Editing a minibinder against Chlorella cytochrome c oxidase assembly factor 6

The starting design was an 80-residue minibinder that laid two helices against a largely helical surface of cytochrome c oxidase assembly factor 6 from Chlorella. All structures and outcomes here were computed rather than measured.

Target sequence: MAPGTSSVDTSVLKKAREQCWQARDAFYACVEAAGVTYTVDAPIPAQCSATRAAYTSACKASWVKHFDLLQDKRLRYLQTLRANIAKQTQTGTGSQQGKAAA

Starting design: NNNSNIIKIIILIILLIIQKYLEQRFMELEDLKEQLEEERKKSGSSAVRRAIAAVERAINIVKPAQNVTSDLEQRVLSLQ

On binder helix 1, Phe26 and Met27 rested on an aromatic patch around target Trp63, while binder Glu30 hydrogen-bonded to target Ser62. Salt bridges surrounded them, joining binder Glu23 to target Arg24, binder Glu28 and Asp31 to target Arg17, and binder Asp31 and Glu34 to target Lys60. Helix 2 ran along target His66, Leu70, Lys73 and Tyr77, mostly using polar residues.

1. The first candidate combined Q24R and D31G. Binder Gln24 had rested against target Trp21, while binder Asp31 had bridged target Arg17 and Lys60 and touched Trp63. The predicted interaction suffered, and the binder could not be placed reliably. Removing an acid and adding a base near a positive surface may have been responsible, and glycine may also have loosened the helix.

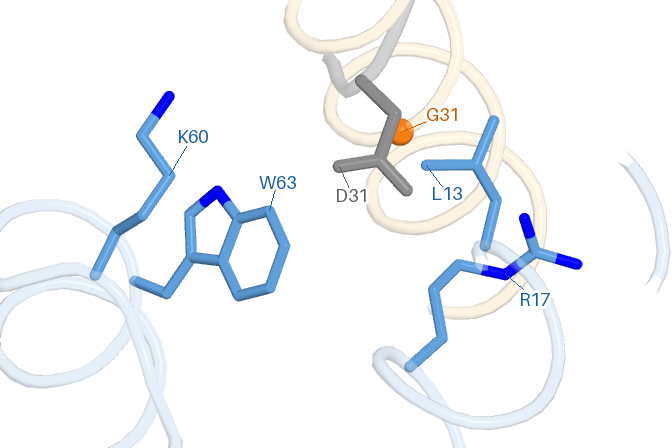
Binder edit D31G beside target Leu13, Arg17, Lys60 and Trp63, with the old side chain gray, the new residue orange and target residues blue. These views use one predicted model apiece and draw its polar contacts as dashes; the discussion ignores those that don't recur across predictions.

2. Next came E28R, Q66R and R75K. Binder Glu28 had paired with target Arg17, binder Gln66 had hydrogen-bonded to target His66 and touched Leu70, and binder Arg75 had grazed target Tyr77. The edits seemed to leave predicted affinity intact and were not kept. The binder shifted, with its Arg28 near the like charge of target Arg17, and its Glu23 lost a salt bridge. New contacts from its N-terminus to target Asn84 and Gln88 may have compensated.

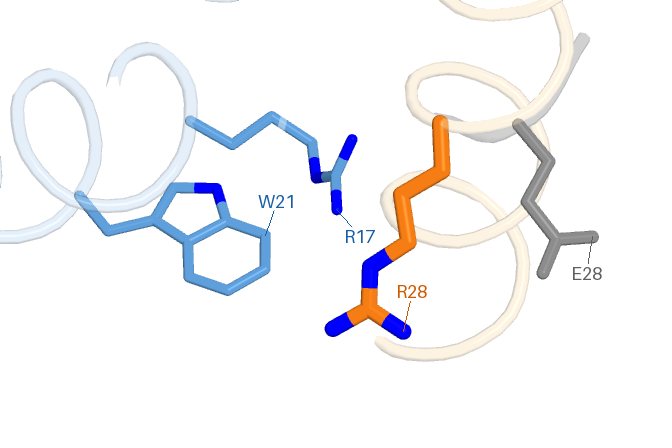
Binder edit E28R beside target Arg17 and Trp21.

3. This candidate carried K20R, M27F and E30I. Binder Lys20 had sat near target Arg24, binder Met27 had nestled among target Arg17, Cys20, Trp21, Trp63 and Phe67, and binder Glu30 had hydrogen-bonded to target Ser62. Modelled engagement fell relative to the running best, and no dependable pose emerged. A rigid ring may not have fitted where flexible methionine did, and an isoleucine side chain cannot hydrogen-bond, but neither effect was isolated.

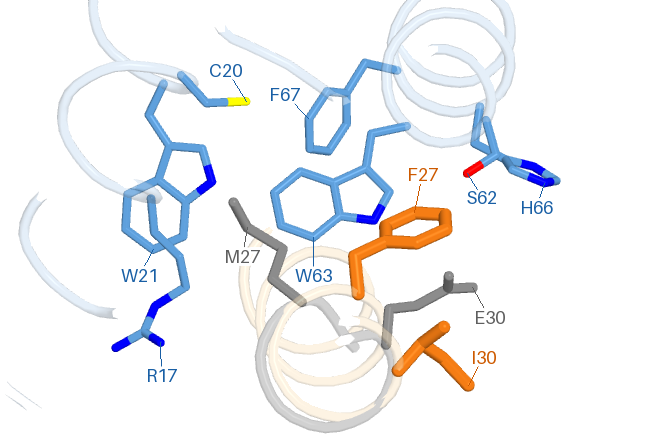
Binder edits M27F and E30I among target Arg17, Cys20, Trp21, Ser62, Trp63, His66 and Phe67.

4. The single edit S70Q replaced a serine on binder helix 2 that had only brushed target Lys73. It greatly improved predicted affinity, and this candidate became the running best. Binder Gln70 lay against target Leu70 and Lys73 and hydrogen-bonded to that leucine's backbone. Binder Asn67 also gained a hydrogen bond to target Lys73, although binder Gln24 left target Trp21. The longer side chain probably carried its amide across a gap that serine could not span.

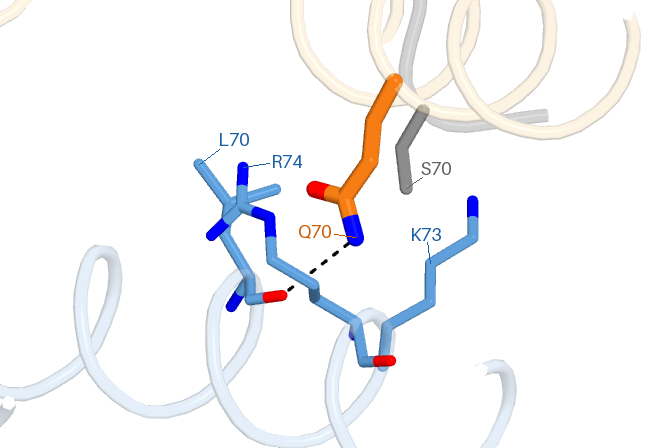
Binder edit S70Q beside target Leu70, Lys73 and Arg74.

5. D31I and E34Q changed two binder acids that had both paired with target Lys60, the first also reaching target Arg17. Modelled in complex, the variant was seemingly a much weaker binder. Its placement was uncertain, but neutralizing both positions plausibly left target Lys60 without a countercharge.

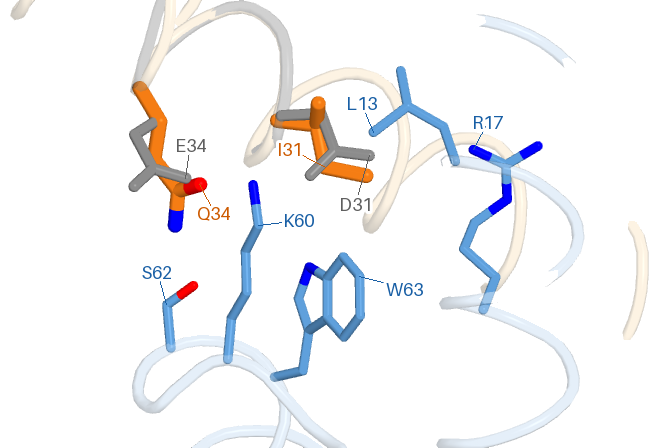
Binder edits D31I and E34Q, laid onto the earlier pose, near target Leu13, Arg17, Lys60, Ser62 and Trp63.

6. R49D, V68I and Q74R came together. Binder Arg49 and Val68 had made no lasting target contact, whereas binder Gln74 had leaned on target Tyr77 and formed a backbone hydrogen bond with it. The computed interaction weakened. Binder Arg74 still touched the tyrosine but lacked the hydrogen bond. The contacts did not settle the cause, and the edits away from the interface may have contributed.

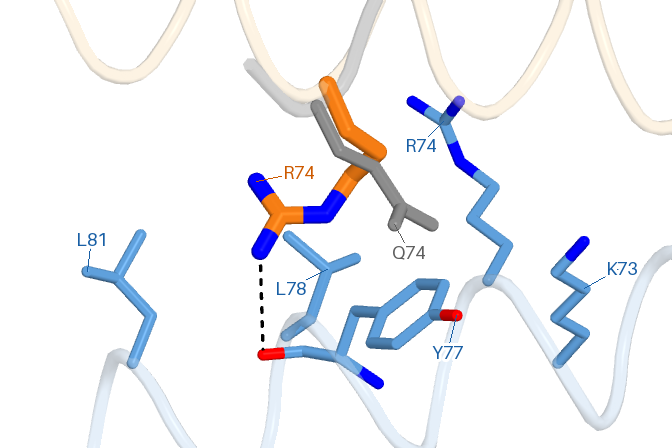
Binder edit Q74R beside target Lys73, Arg74, Tyr77, Leu78 and Leu81.

7. The next candidate joined F26V, E34F and S78D. Binder Phe26 had lain against target Trp63, His66 and Phe67, binder Glu34 had paired with target Lys60, and binder Ser78 had skimmed target Tyr77. The edits seemed to diminish predicted affinity sharply. The binder adopted a different pose in which none of the new residues held a contact. Losing both an aromatic anchor and a salt bridge probably undermined the original arrangement.

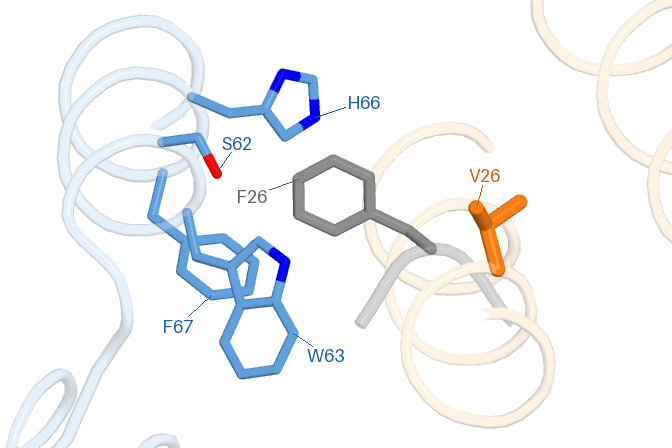
Binder edit F26V beside target Ser62, Trp63, His66 and Phe67.

8. E34D shortened the binder acid paired with target Lys60, and Q74K replaced the glutamine on target Tyr77. Predicted engagement was comparable to the running best, which stayed in place. Binder Asp34 kept the salt bridge, and binder Lys74 kept the tyrosine contacts despite the nearby positive charge of target Lys73. Binder Gln24 also regained target Trp21. Preserving the existing contacts apparently made the pair tolerable.

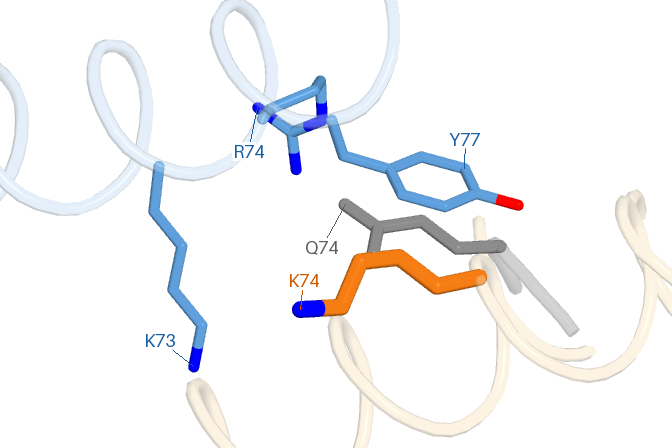
Binder edit Q74K beside target Lys73, Arg74 and Tyr77.

9. Q35E altered a binder glutamine that had made only glancing contact with target Leu13. It left computed affinity about as it was and was not carried forward. Binder Glu35 found no steady partner, suggesting that extra negative charge offered little unless it reached a basic residue.

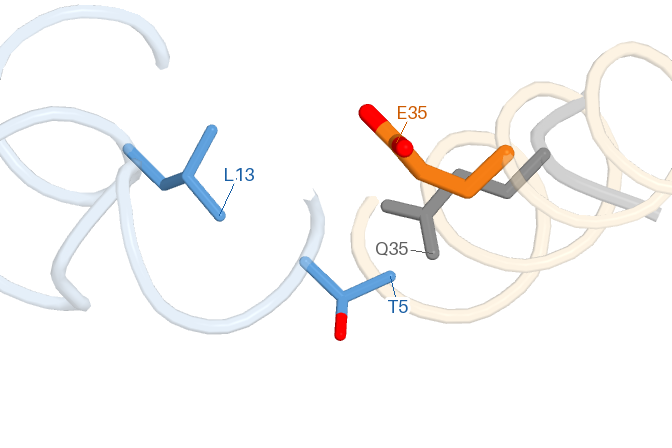
Binder edit Q35E near target Thr5 and Leu13.

10. This candidate combined N5Q, D31S and Q74E. Binder Asn5 had been off the interface, binder Asp31 had contacted target Arg17, Lys60 and Trp63, and binder Gln74 had rested on target Tyr77. The variant was modelled as a stronger binder and became the running best with all three edits. Binder Ser31 gave up the salt bridges but touched target Lys60, and binder Glu74 stayed on the tyrosine. Binder Lys20 and Glu23 gained contacts with target Trp21, and binder Asn67 added a backbone hydrogen bond with target Lys73. These adjustments, or an acid near the target's basic helix, may have outweighed the losses.

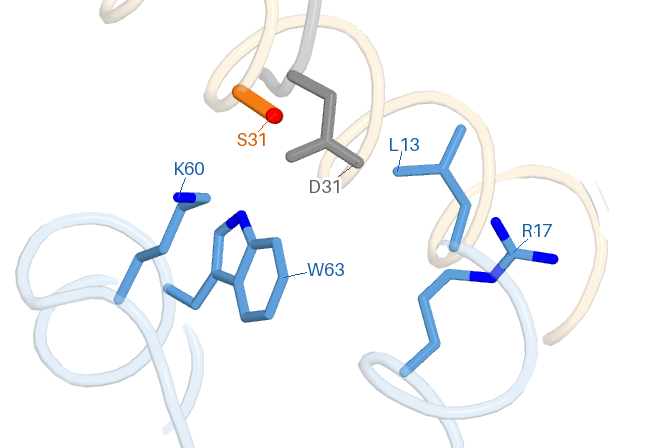
Binder edit D31S beside target Leu13, Arg17, Lys60 and Trp63.

11. F26T, Q70F and L77F followed. Binder Phe26 had occupied the aromatic patch, binder Gln70 had hydrogen-bonded to the backbone of target Leu70, and binder Leu77 had scarcely reached target Tyr77. The predicted interaction suffered badly, leaving no trustworthy pose. New rings on helix 2 apparently could not make up for removing the ring on helix 1 and the glutamine's amide.

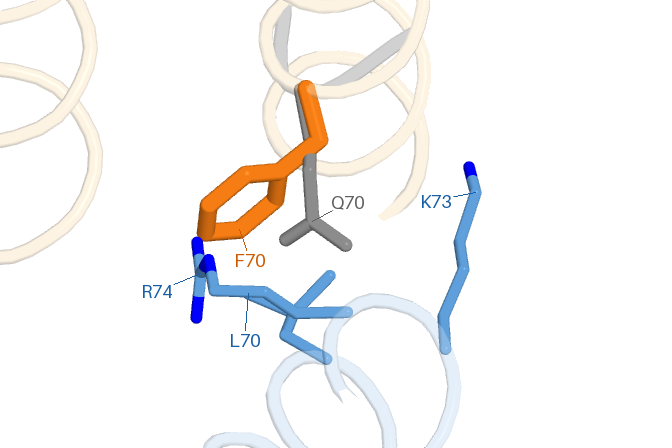
Binder edit Q70F, laid onto the earlier pose, beside target Leu70, Lys73 and Arg74.

12. F26L was paired with S78P. Binder Phe26 had contacted target Trp63, His66 and Phe67, and binder Ser78 had hydrogen-bonded to target Tyr77. The pair seemed to cut predicted affinity severely, and the binder had no well-defined position. Leucine, though hydrophobic, may have matched the aromatic patch poorly, but proline could also have disturbed the end of helix 2.

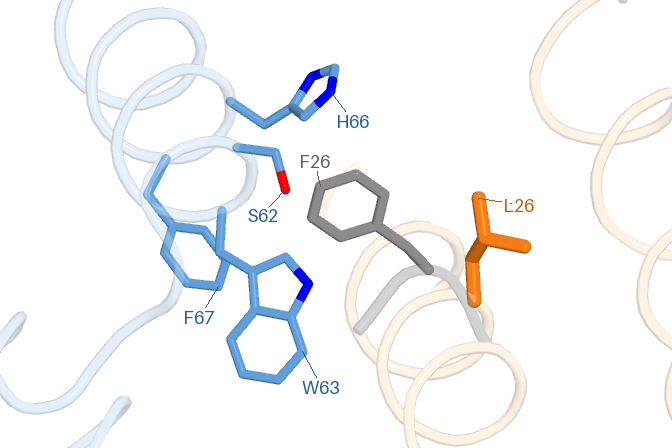
Binder edit F26L beside target Ser62, Trp63, His66 and Phe67.

13. E30R alone reversed the charge of binder Glu30, which had hydrogen-bonded to target Ser62 and pressed against Trp63. Modelled engagement dropped far below the running best, with no reliable placement. Here the loss could be traced to one position. Arginine probably failed to replace glutamate as a hydrogen-bond acceptor while bringing bulk and positive charge near target Lys60.

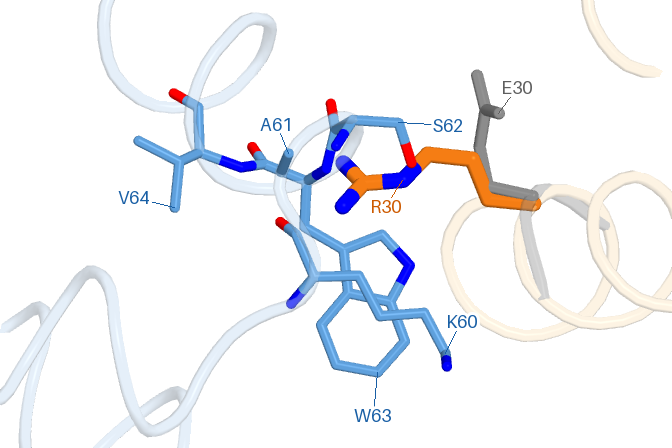
Binder edit E30R, laid onto the earlier pose, beside target Lys60, Ala61, Ser62, Trp63 and Val64.

14. The next edits were K20G, E73Q and E74K. Binder Lys20 had touched target Trp21, binder Glu73 had lacked a steady partner, and binder Glu74 had lain on target Tyr77. The set greatly weakened expected affinity. In a different pose, binder Gly20 and Gln73 only grazed the target, and binder Lys74 held no contact. Since lysine had been tolerated there in candidate 8, a helix loosened by glycine or the combined loss of two acids seemed likelier causes than lysine alone.

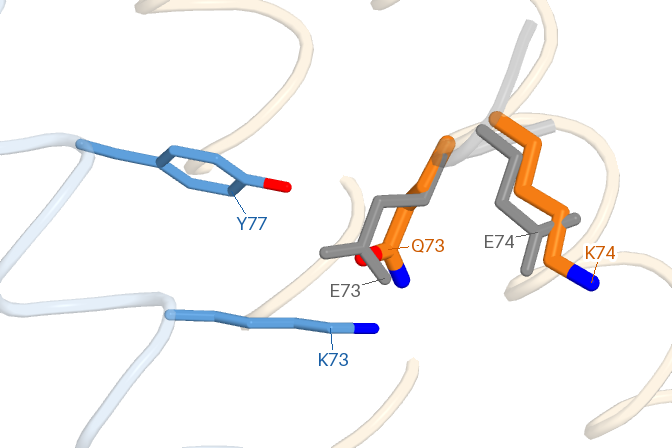
Binder edits E74K and E73Q near target Lys73 and Tyr77, with the old binder laid onto the new pose.

15. F26N and E30N replaced two binder residues that had shared target Trp63, the first also touching target His66 and Phe67 and the second hydrogen-bonding to target Ser62. In the model, the variant appeared to be a far weaker binder and could not be positioned with confidence. Short, polar asparagines probably supplied neither the ring's broad surface nor the glutamate's reach.

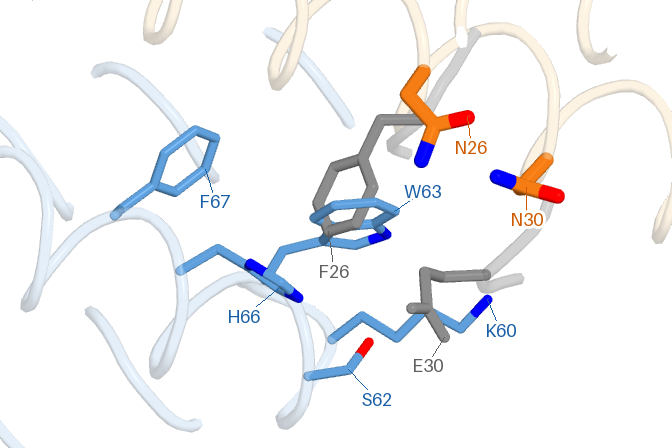
Binder edits F26N and E30N beside target Lys60, Ser62, Trp63, His66 and Phe67.

16. This candidate carried E34D and Q70E. Binder Glu34 had paired with target Lys60, and binder Gln70 had hydrogen-bonded to the backbone of target Leu70. The computed interaction suffered heavily, and no convincing pose remained. Because E34D had been tolerated in candidate 8, suspicion fell on Q70E. Glutamate has nearly the shape of glutamine, but its carboxylate cannot donate a hydrogen bond to a backbone carbonyl.

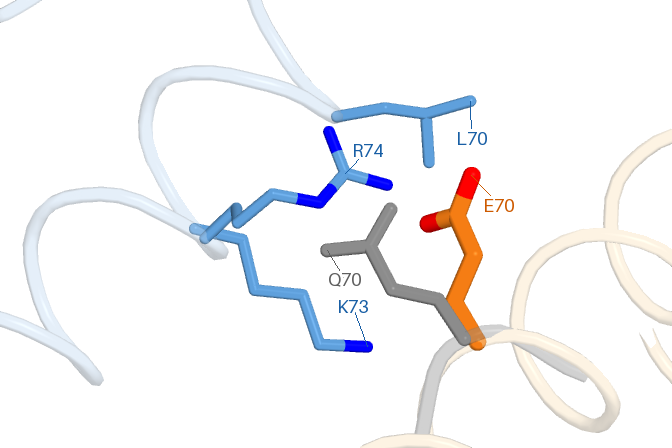
Binder edit Q70E, laid onto the earlier pose, beside target Leu70, Lys73 and Arg74.

17. S31E was combined with E34D. Binder Ser31 had touched target Lys60, with which binder Glu34 had formed a salt bridge. The edits seemed to enhance predicted affinity, and both were kept. Binder Glu31 paired with target Arg17 and lay against target Leu13, Lys60 and Trp63, while binder Asp34 preserved the bridge to the lysine. Binder Gln70 gained contact with target Arg74, though some packing on target Trp21 was lost. The reach and charge of binder Glu31 offered a likely explanation, but neither edit was tested alone.

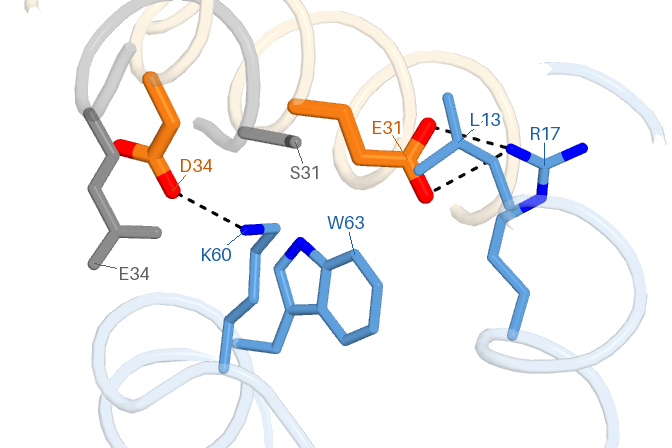
Binder edits S31E and E34D beside target Leu13, Arg17, Lys60 and Trp63.

Candidate 17 was the best overall. It differed from the start by N5Q, D31E, E34D, S70Q and Q74E, had a confidently modelled interface, and was predicted to bind far better.

Final design: NNNSQIIKIIILIILLIIQKYLEQRFMELEELKDQLEEERKKSGSSAVRRAIAAVERAINIVKPAQNVTQDLEERVLSLQ

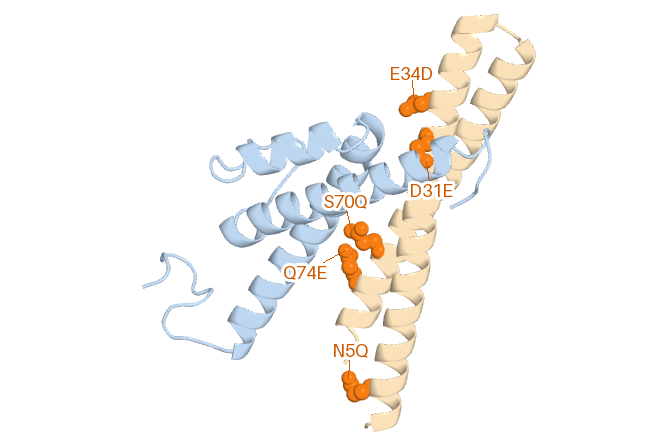
The whole final complex, with the target pale blue, the binder pale orange and side chains that differ from the start as orange spheres.

On binder helix 1, the predictions favored a hydrophobic center bordered by acids. Binder Phe26 and Met27 covered the patch around target Trp63 and Phe67, and every candidate replacing either fared worse, though always with other edits present. Binder Glu30 supplied the hydrogen bond to target Ser62. Binder Glu23 met target Arg24, binder Glu28 and Glu31 met target Arg17, and either acid at binder position 34 could meet target Lys60. Binder position 31 also accepted serine, so its charge was not essential.

On helix 2, the predictions most clearly favored glutamine at binder position 70, long enough to reach the target backbone and able to donate a hydrogen bond. Binder Gln66 supported it at target His66, binder Asn67 and Asp71 at target Lys73, and binder Glu74 at target Tyr77. The predictions argued against shrinking binder Phe26, placing arginine at binder position 30, neutralizing binder positions 31 and 34 together, or trading binder Gln70 for an acid or a ring. More tentatively, they also disfavored glycine or proline within the binder's helices.